Biochemist: What are we starting from?

Structural biologist: A 69-residue minibinder against dihydrodipicolinate reductase from Paracoccaceae. All structures and binding effects here are computed, not measured.

Target: MRKLTTALALTAATLTVTALPATAEILSRDRIAKEIIGKPLTTSRKGMTVHLQYNTNGTVRMKAFIISGSGTWKYNDDGICMNMTSGPKKGETCVTFEHLGGNEYRNSEGMVLAVQE

Starting binder: SEEEFMKEARYYAEKLKGKLNALMKKYDSGLTEEELKVEYRKVAKKLSPEDAYYLGIVIILVVQGKLPN

In silico complex, binder last:
């Protein structure tokens, strides 16, 4: 009965046409290992902060408001897949990461994550 | 599944809509997350463990834009 949602952001439906970079820089496995794994990650919306951490031992923890969740993660070709064993969503969620600059990254679900250390 | 999770979340959002709406009105008026937790706990003390848990879930979903308030 305990379920934790995967934070899925609705993308803005309309964009003005802009010149975008010719290449999207999806993080390599080496960069994920260096820049994401083991680091506290946060995302905030309307003053509420979600905390997420992919530990080097293959575990993941999440805290949002009064809800906590945990599970496992593994690398895949372009990113990582996680499977929350405590929380509301069953099954595997796979994401890639793009560096936005500084300590901020966007995952392939549109969530902006800030590395805290 | 995501469909089953959201169906259950919508059920509890409707079941608890008075409490949900009151808390979200306070939050939208300018409470911090910590202040919202304090208000949430006052309400949750009077609920079953299951209802308290799902009240917390639906608050998160409203803040994330996944449910209307």
């Amino acid at each position: 009965m305990r379920k934790l949602t995967t934070a899925l952001a609705l993308t803005a439906a309309t964009l003005t046409v802009t010149a975008l970079p010719a290449t999207a820089e999806i993080l390599s496995r080496d960069r994920i290992a260096k820049e994401i794994i083991g680091k506290p990650l946060t995302t905030s919306r309307k003053g509420m902060t979600v905390h997420l951490q992919y530990n080097t031992n293959g575990t993941v923890r999440m805290k949002a408001f009064i809800i906590s969740g945990s599970g496992t993660w593994k690398y895949n070709d372009d990113g990582i897949c996680m499977n929350m064993t405590s929380g509301p969503k069953k099954g595997e969620t796979c994401v890639t990461f793009e560096h936005l600059g500084g300590n901020e990254y966007r995952n392939s679900e549109g969530m902006v994550l800030a590395v805290q250390e | 599944s995501e469909e089953e999770f959201m169906k259950e979340a919508r059920y509890y959002a409707e079941k608890l809509k008075g409490k949900l709406n009151a808390l979200m009105k306070k939050y939208d008026s300018g409470l911090t997350e910590e202040e919202l937790k304090v208000e949430y706990r006052k309400v949750a003390k009077k609920l079953s463990p299951e209802d308290a848990y799902y009240l917390g879930i639906v608050i998160i979903l409203v803040v994330q834009g996944k449910l209307p308030n």

Binder helices 2 and 3 gather around the target's hydrophobic Phe65, Ile66 and Ile67, with Leu36, Lys37, Tyr40, Tyr53, Ile57, Ile59 and Ile60 making contact. Binder Tyr27, Glu33, Val63 and Gln64 engage the target's Arg45 to Thr49 stretch, while binder Phe5 rests on target Pro88.

Biochemist: With that design as the reference, does E33L+K66P hold on as well?

Structural biologist: No, it is predicted to hold far less well. Binder Glu33 lay against target Met48 and hydrogen-bonded to the Thr49 backbone. Leucine cannot make that bond and moves to target Phe65. Pro66, in a binder loop, only grazes the target. The pose shifts, and binder Tyr27 loses its bond to the Met48 backbone.

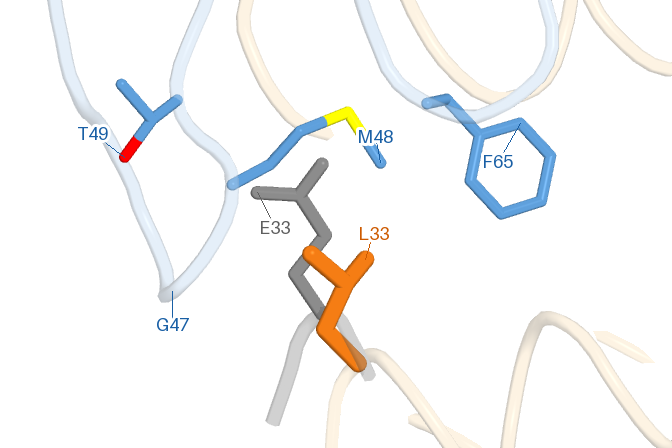
E33L near target Gly47, Met48, Thr49 and Phe65, with the old side chain gray, the new one orange and target residues blue. Only one of the repeated predictions is pictured each time, with dashes for its possible hydrogen bonds; a bond that most other predictions lack is treated as absent in the text.

Biochemist: Does binding get better or worse with E33I+Y40W?

Structural biologist: Worse, the prediction says. Binder Trp40 covers target Phe65 and Ile66 as tyrosine did. Ile33 touches target Gly47 and Met48, but the pose moves and the same backbone bonds disappear, suggesting that position 33 needs more than nonpolar contact.

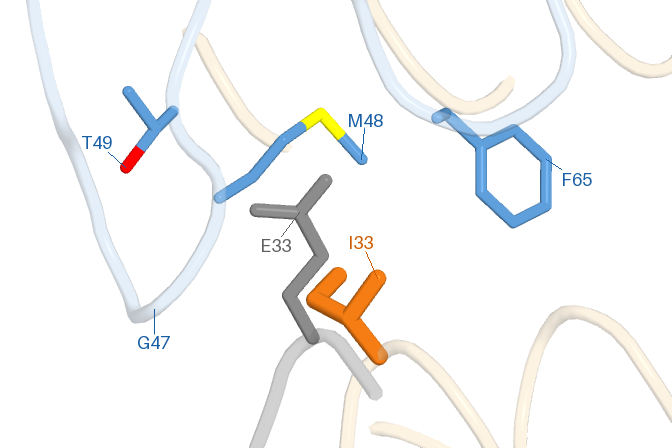
E33I beside target Gly47, Met48, Thr49 and Phe65.

Biochemist: Does E4Q+V63L make the binder less effective?

Structural biologist: Yes, it is predicted to be much less effective. Binder Glu4 had no lasting contact, whereas Val63 sat against target Met48 and bonded to Arg45 through backbone. Leucine may fit poorly there, but the mutant has no reliable pose to examine.

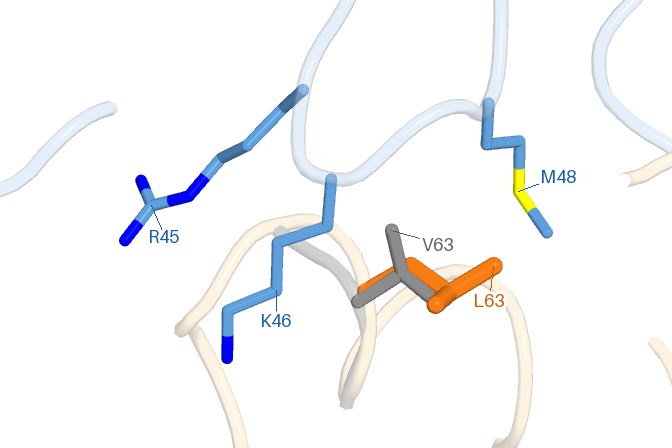
V63L overlaid on the reference pose, near target Arg45, Lys46 and Met48.

Biochemist: After E2Q+K66V, does binding go down?

Structural biologist: No, predicted binding stays about level. Binder Glu2 only brushed target Lys89, and glutamine hydrogen-bonds to it. Binder Val66 picks up target Thr11 as the pose shifts. These contacts bring no clear gain, so the reference stays.

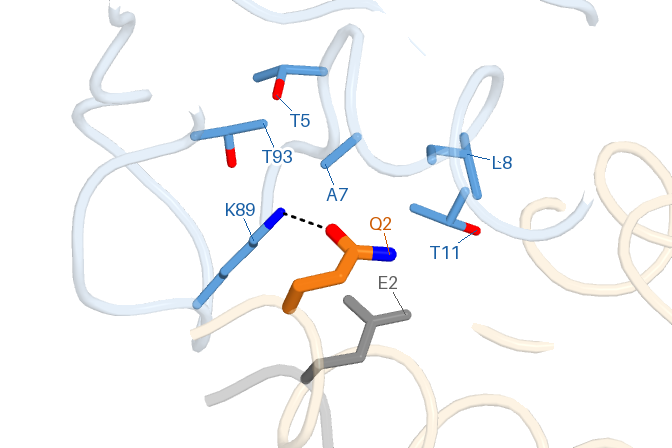
E2Q with target residues including Lys89 and Thr93.

Biochemist: Does L36S+G56E keep its grip?

Structural biologist: No, the modelled grip is far weaker. Binder position 36 trades target Phe65 for Gly47. Glu56 reaches the backbone of target Phe65 to Ile67, which glycine hardly touched, but the pose shifts and binder Tyr27 loses its backbone bonds. Removing a leucine and crowding a charge into this hydrophobic patch could both be costly.

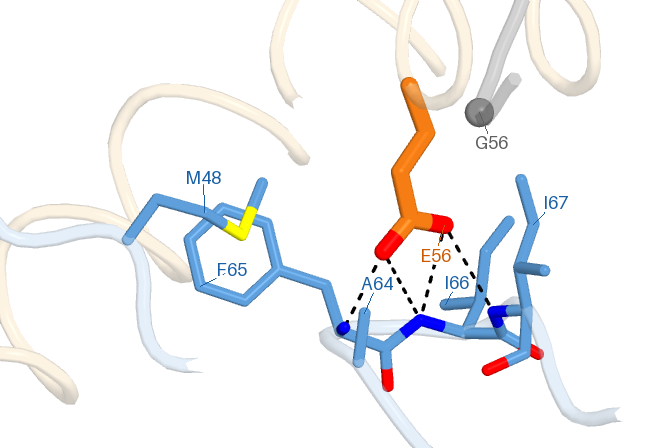
G56E beside target Phe65, Ile66 and Ile67.

Biochemist: Which way does E2W+V63Y move binding?

Structural biologist: Toward weaker binding, as computed. Binder Trp2 lies on target Lys89. Tyr63 contacts target Lys46 and Met48 but loses the bond to Arg45, and binder Glu33 lets go of Met48 and Thr49. As with leucine, position 63 may lack room for a larger side chain.

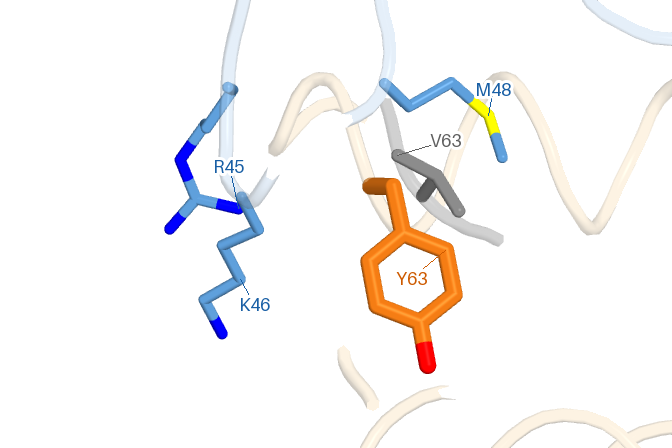
V63Y near target Arg45, Lys46 and Met48.

Biochemist: Is the binder less effective with E8R+G56A?

Structural biologist: No, it is predicted to be more effective. Binder position 8 makes no stable contact either way. Ala56 nestles against target Phe65, Ile66 and Ile67. A methyl group plausibly fills the gap glycine left without glutamate's bulk or charge, and alanine also favors a helix, though Arg8 may contribute. This mutant becomes the reference.

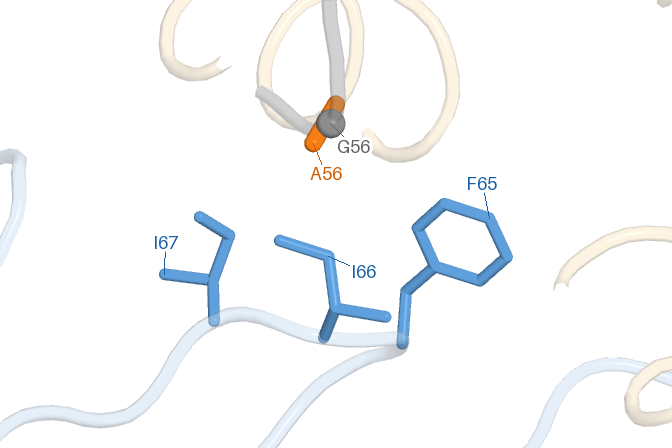
G56A facing target Phe65, Ile66 and Ile67.

Biochemist: Does binding drop after E33D+I60F?

Structural biologist: Yes, sharply in the prediction. Binder Asp33 preserves glutamate's contacts. Phe60 gives up target Phe65 and reaches Val50, Met62 and Pro88, while binder Ala56 loses Phe65 and Ile66, and Tyr53 loses Ile67. The ring may be prying its neighbors off the patch.

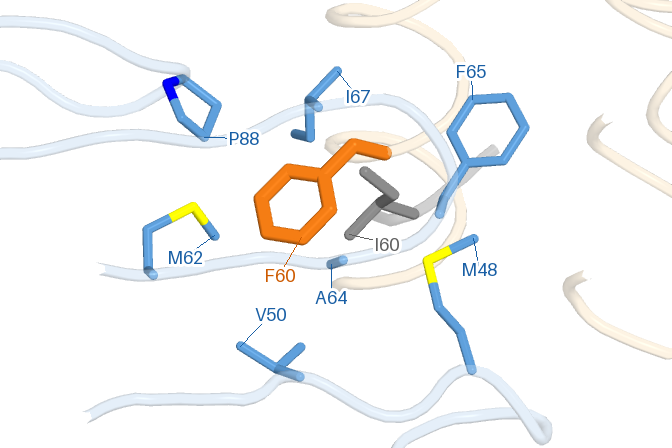
I60F among target residues including Val50, Met62, Ala64, Phe65, Ile67 and Pro88.

Biochemist: Does K37Q+Y40Q hold on as well as the reference?

Structural biologist: No, it is expected to hold less well. Binder Lys37 and Tyr40 both covered target Phe65 and Ile66. Gln40 keeps only Phe65, and Gln37 just skims target Lys63. The binder shifts, and Phe5 leaves target Pro88. Glutamine probably offers too little nonpolar surface.

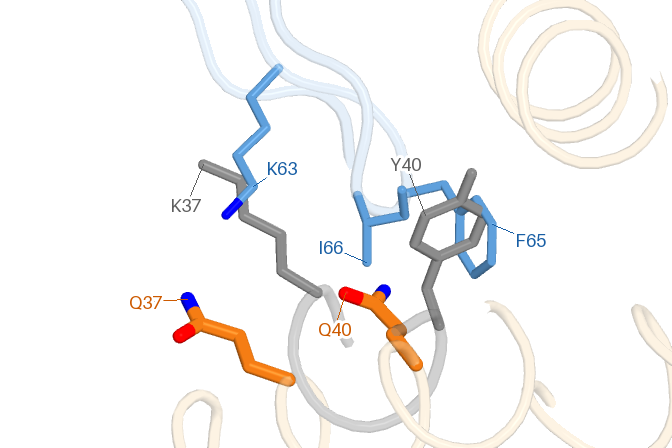
K37Q+Y40Q near target Lys63, Phe65 and Ile66, with the old binder overlaid on the new pose.

Biochemist: Better or worse with E33L+I57N?

Structural biologist: Far worse, by prediction. Leucine again removes the hydrogen-bonding group at binder position 33, and polar asparagine replaces Ile57, which lay against target Ile67 and Pro88. Either could hurt, but no trustworthy pose emerges to explain the result.

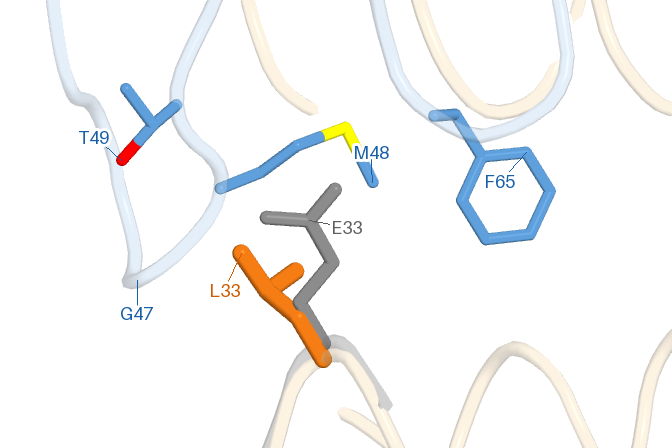
E33L overlaid on the reference pose, near target Gly47, Met48, Thr49 and Phe65.

Biochemist: Does Y54E+Q64M weaken the binder?

Structural biologist: No, it strengthens predicted binding. Binder position 54 has no persistent contact before or after. Gln64 made only glancing contact in the reference, whereas Met64 settles onto target Thr43, Ser44, Arg45 and Val50. Its flexible, nonpolar chain seems suited to that strand surface, although the mutations are not separated. Both carry forward into the new reference.

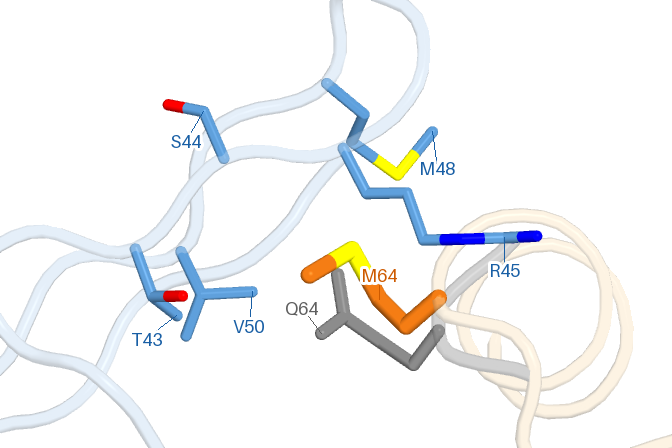
Q64M beside target Thr43, Ser44, Arg45, Met48 and Val50.

Biochemist: After E2T+I59S, does binding fall?

Structural biologist: No, computed binding is about unchanged, and the reference stays. Binder Glu2 now has a salt bridge to target Lys89, which threonine replaces with hydrogen bonds to Lys89 and Glu109. Ser59 gives up target Phe65, while binder Asp28 gains a salt bridge to target Lys46. Gains and losses may cancel.

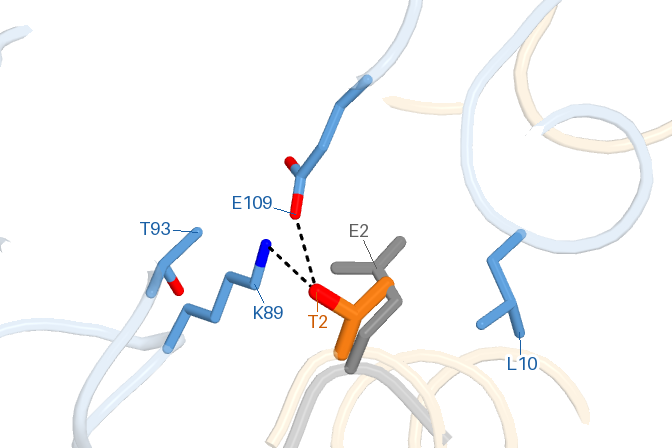
E2T near target residues including Lys89 and Glu109, with the old binder overlaid on the new pose.

Biochemist: Does E2L+Y40E still hold the target as well?

Structural biologist: No, its predicted hold is much weaker. Binder Leu2 loses target Lys89. Glu40 forms a salt bridge with target Lys63 and keeps Phe65, but abandons Ile66. The pose shifts, pulling binder Phe5 off target Pro88 and Tyr27 off Lys46. The new charge pair apparently cannot replace the ring.

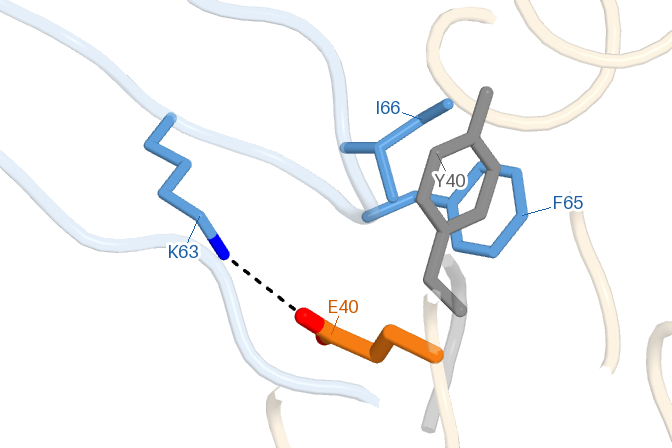
Y40E near target Lys63, Phe65 and Ile66, with the old binder overlaid on the new pose.

Biochemist: Does E33R+K37M improve binding or worsen it?

Structural biologist: It worsens it, in the prediction. Binder Arg33 loses target Met48 and Thr49, and Tyr27 again loses its Met48 backbone bond. Binder Met37 retains target Phe65 but not Ile66. Arginine seems unable to fill glutamate's role, though either mutation could matter.

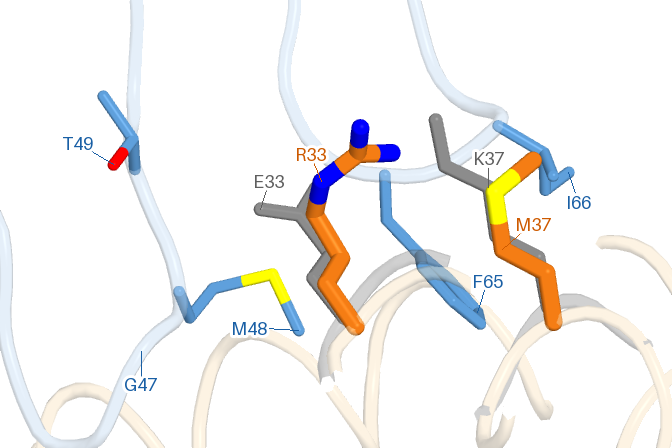
E33R+K37M near target Gly47, Met48, Thr49, Phe65 and Ile66.

Biochemist: Does E2W+M64W make it less effective?

Structural biologist: No, it is modelled as about equally effective. Binder Trp2 leans on target Lys89 in place of the salt bridge. Trp64 keeps methionine's contacts and adds target Met48. That site appears to accept bulk without clear benefit, so the reference stays.

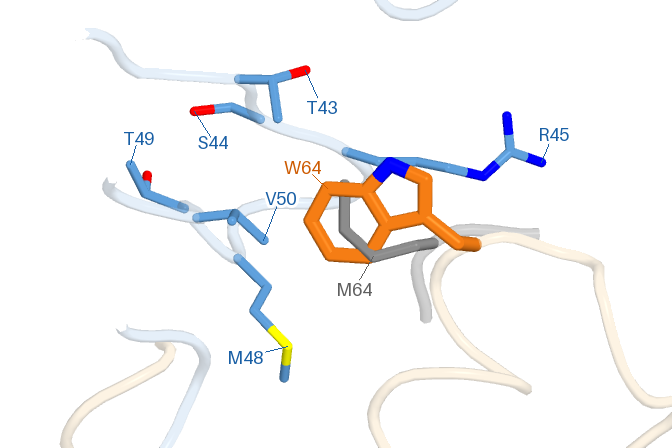
M64W beside target Thr43, Ser44, Arg45, Met48, Thr49 and Val50.

Biochemist: Does binding go down after K37H+Y40E?

Structural biologist: Yes, predicted binding falls steeply. Binder His37 makes no lasting contact, and Glu40 again pairs with target Lys63, so neither covers Ile66. The pose shifts, and binder Glu2 and Phe5 lose target Lys89 and Pro88. This again suggests that covering Ile66 helps seat the binder.

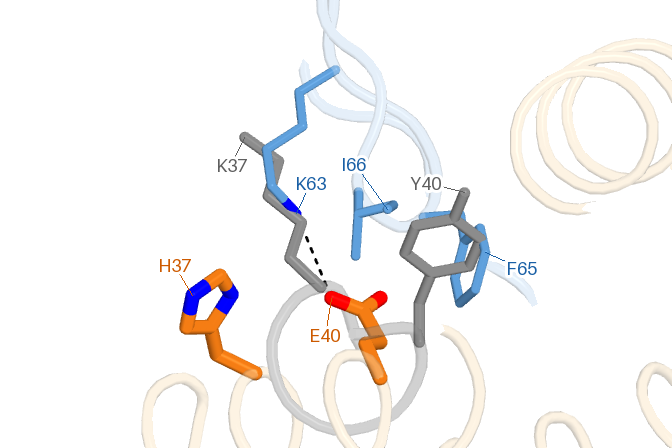
K37H+Y40E near target Lys63, Phe65 and Ile66, with the old binder overlaid on the new pose.

Biochemist: Which design comes out best overall?

Structural biologist: The one carrying E8R+Y54E+G56A+Q64M. It is predicted to bind better than the start, with a confidently modelled interface.

Final binder: SEEEFMKRARYYAEKLKGKLNALMKKYDSGLTEEELKVEYRKVAKKLSPEDAYELAIVIILVVMGKLPN

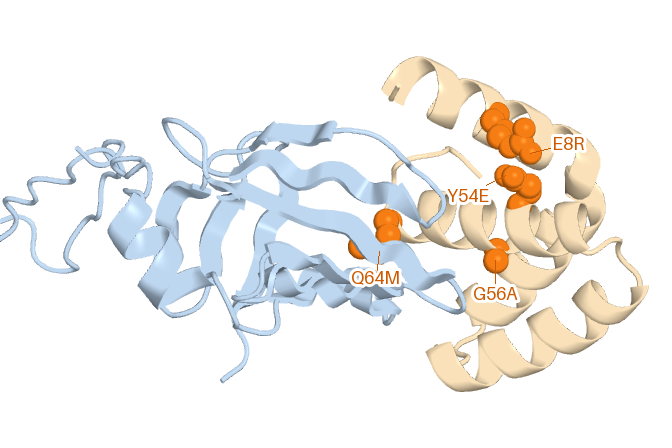
The final complex, with the target pale blue, the binder pale orange and side chains differing from the start as orange spheres.

Biochemist: What does this target want from a binder?

Structural biologist: The predictions favor close nonpolar packing around target Phe65, Ile66 and Ile67. On the binder, that means a small alanine at 56, aliphatic Leu36, Ile57 and Ile60, aromatic Tyr40 and Tyr53, and the long chain of Lys37. Along target Thr43 to Val50, they favor Tyr27 and Glu33 for backbone hydrogen bonds, a compact valine at 63, and methionine or tryptophan at 64. Binder position 2 appears tolerant.

They disfavor nonpolar or positive residues at 33, glutamine or glutamate at 40, glutamate at 56, and extra bulk at 60 or 63, even when new contacts appear. Because the mutations come in pairs, each single-position preference remains an inference.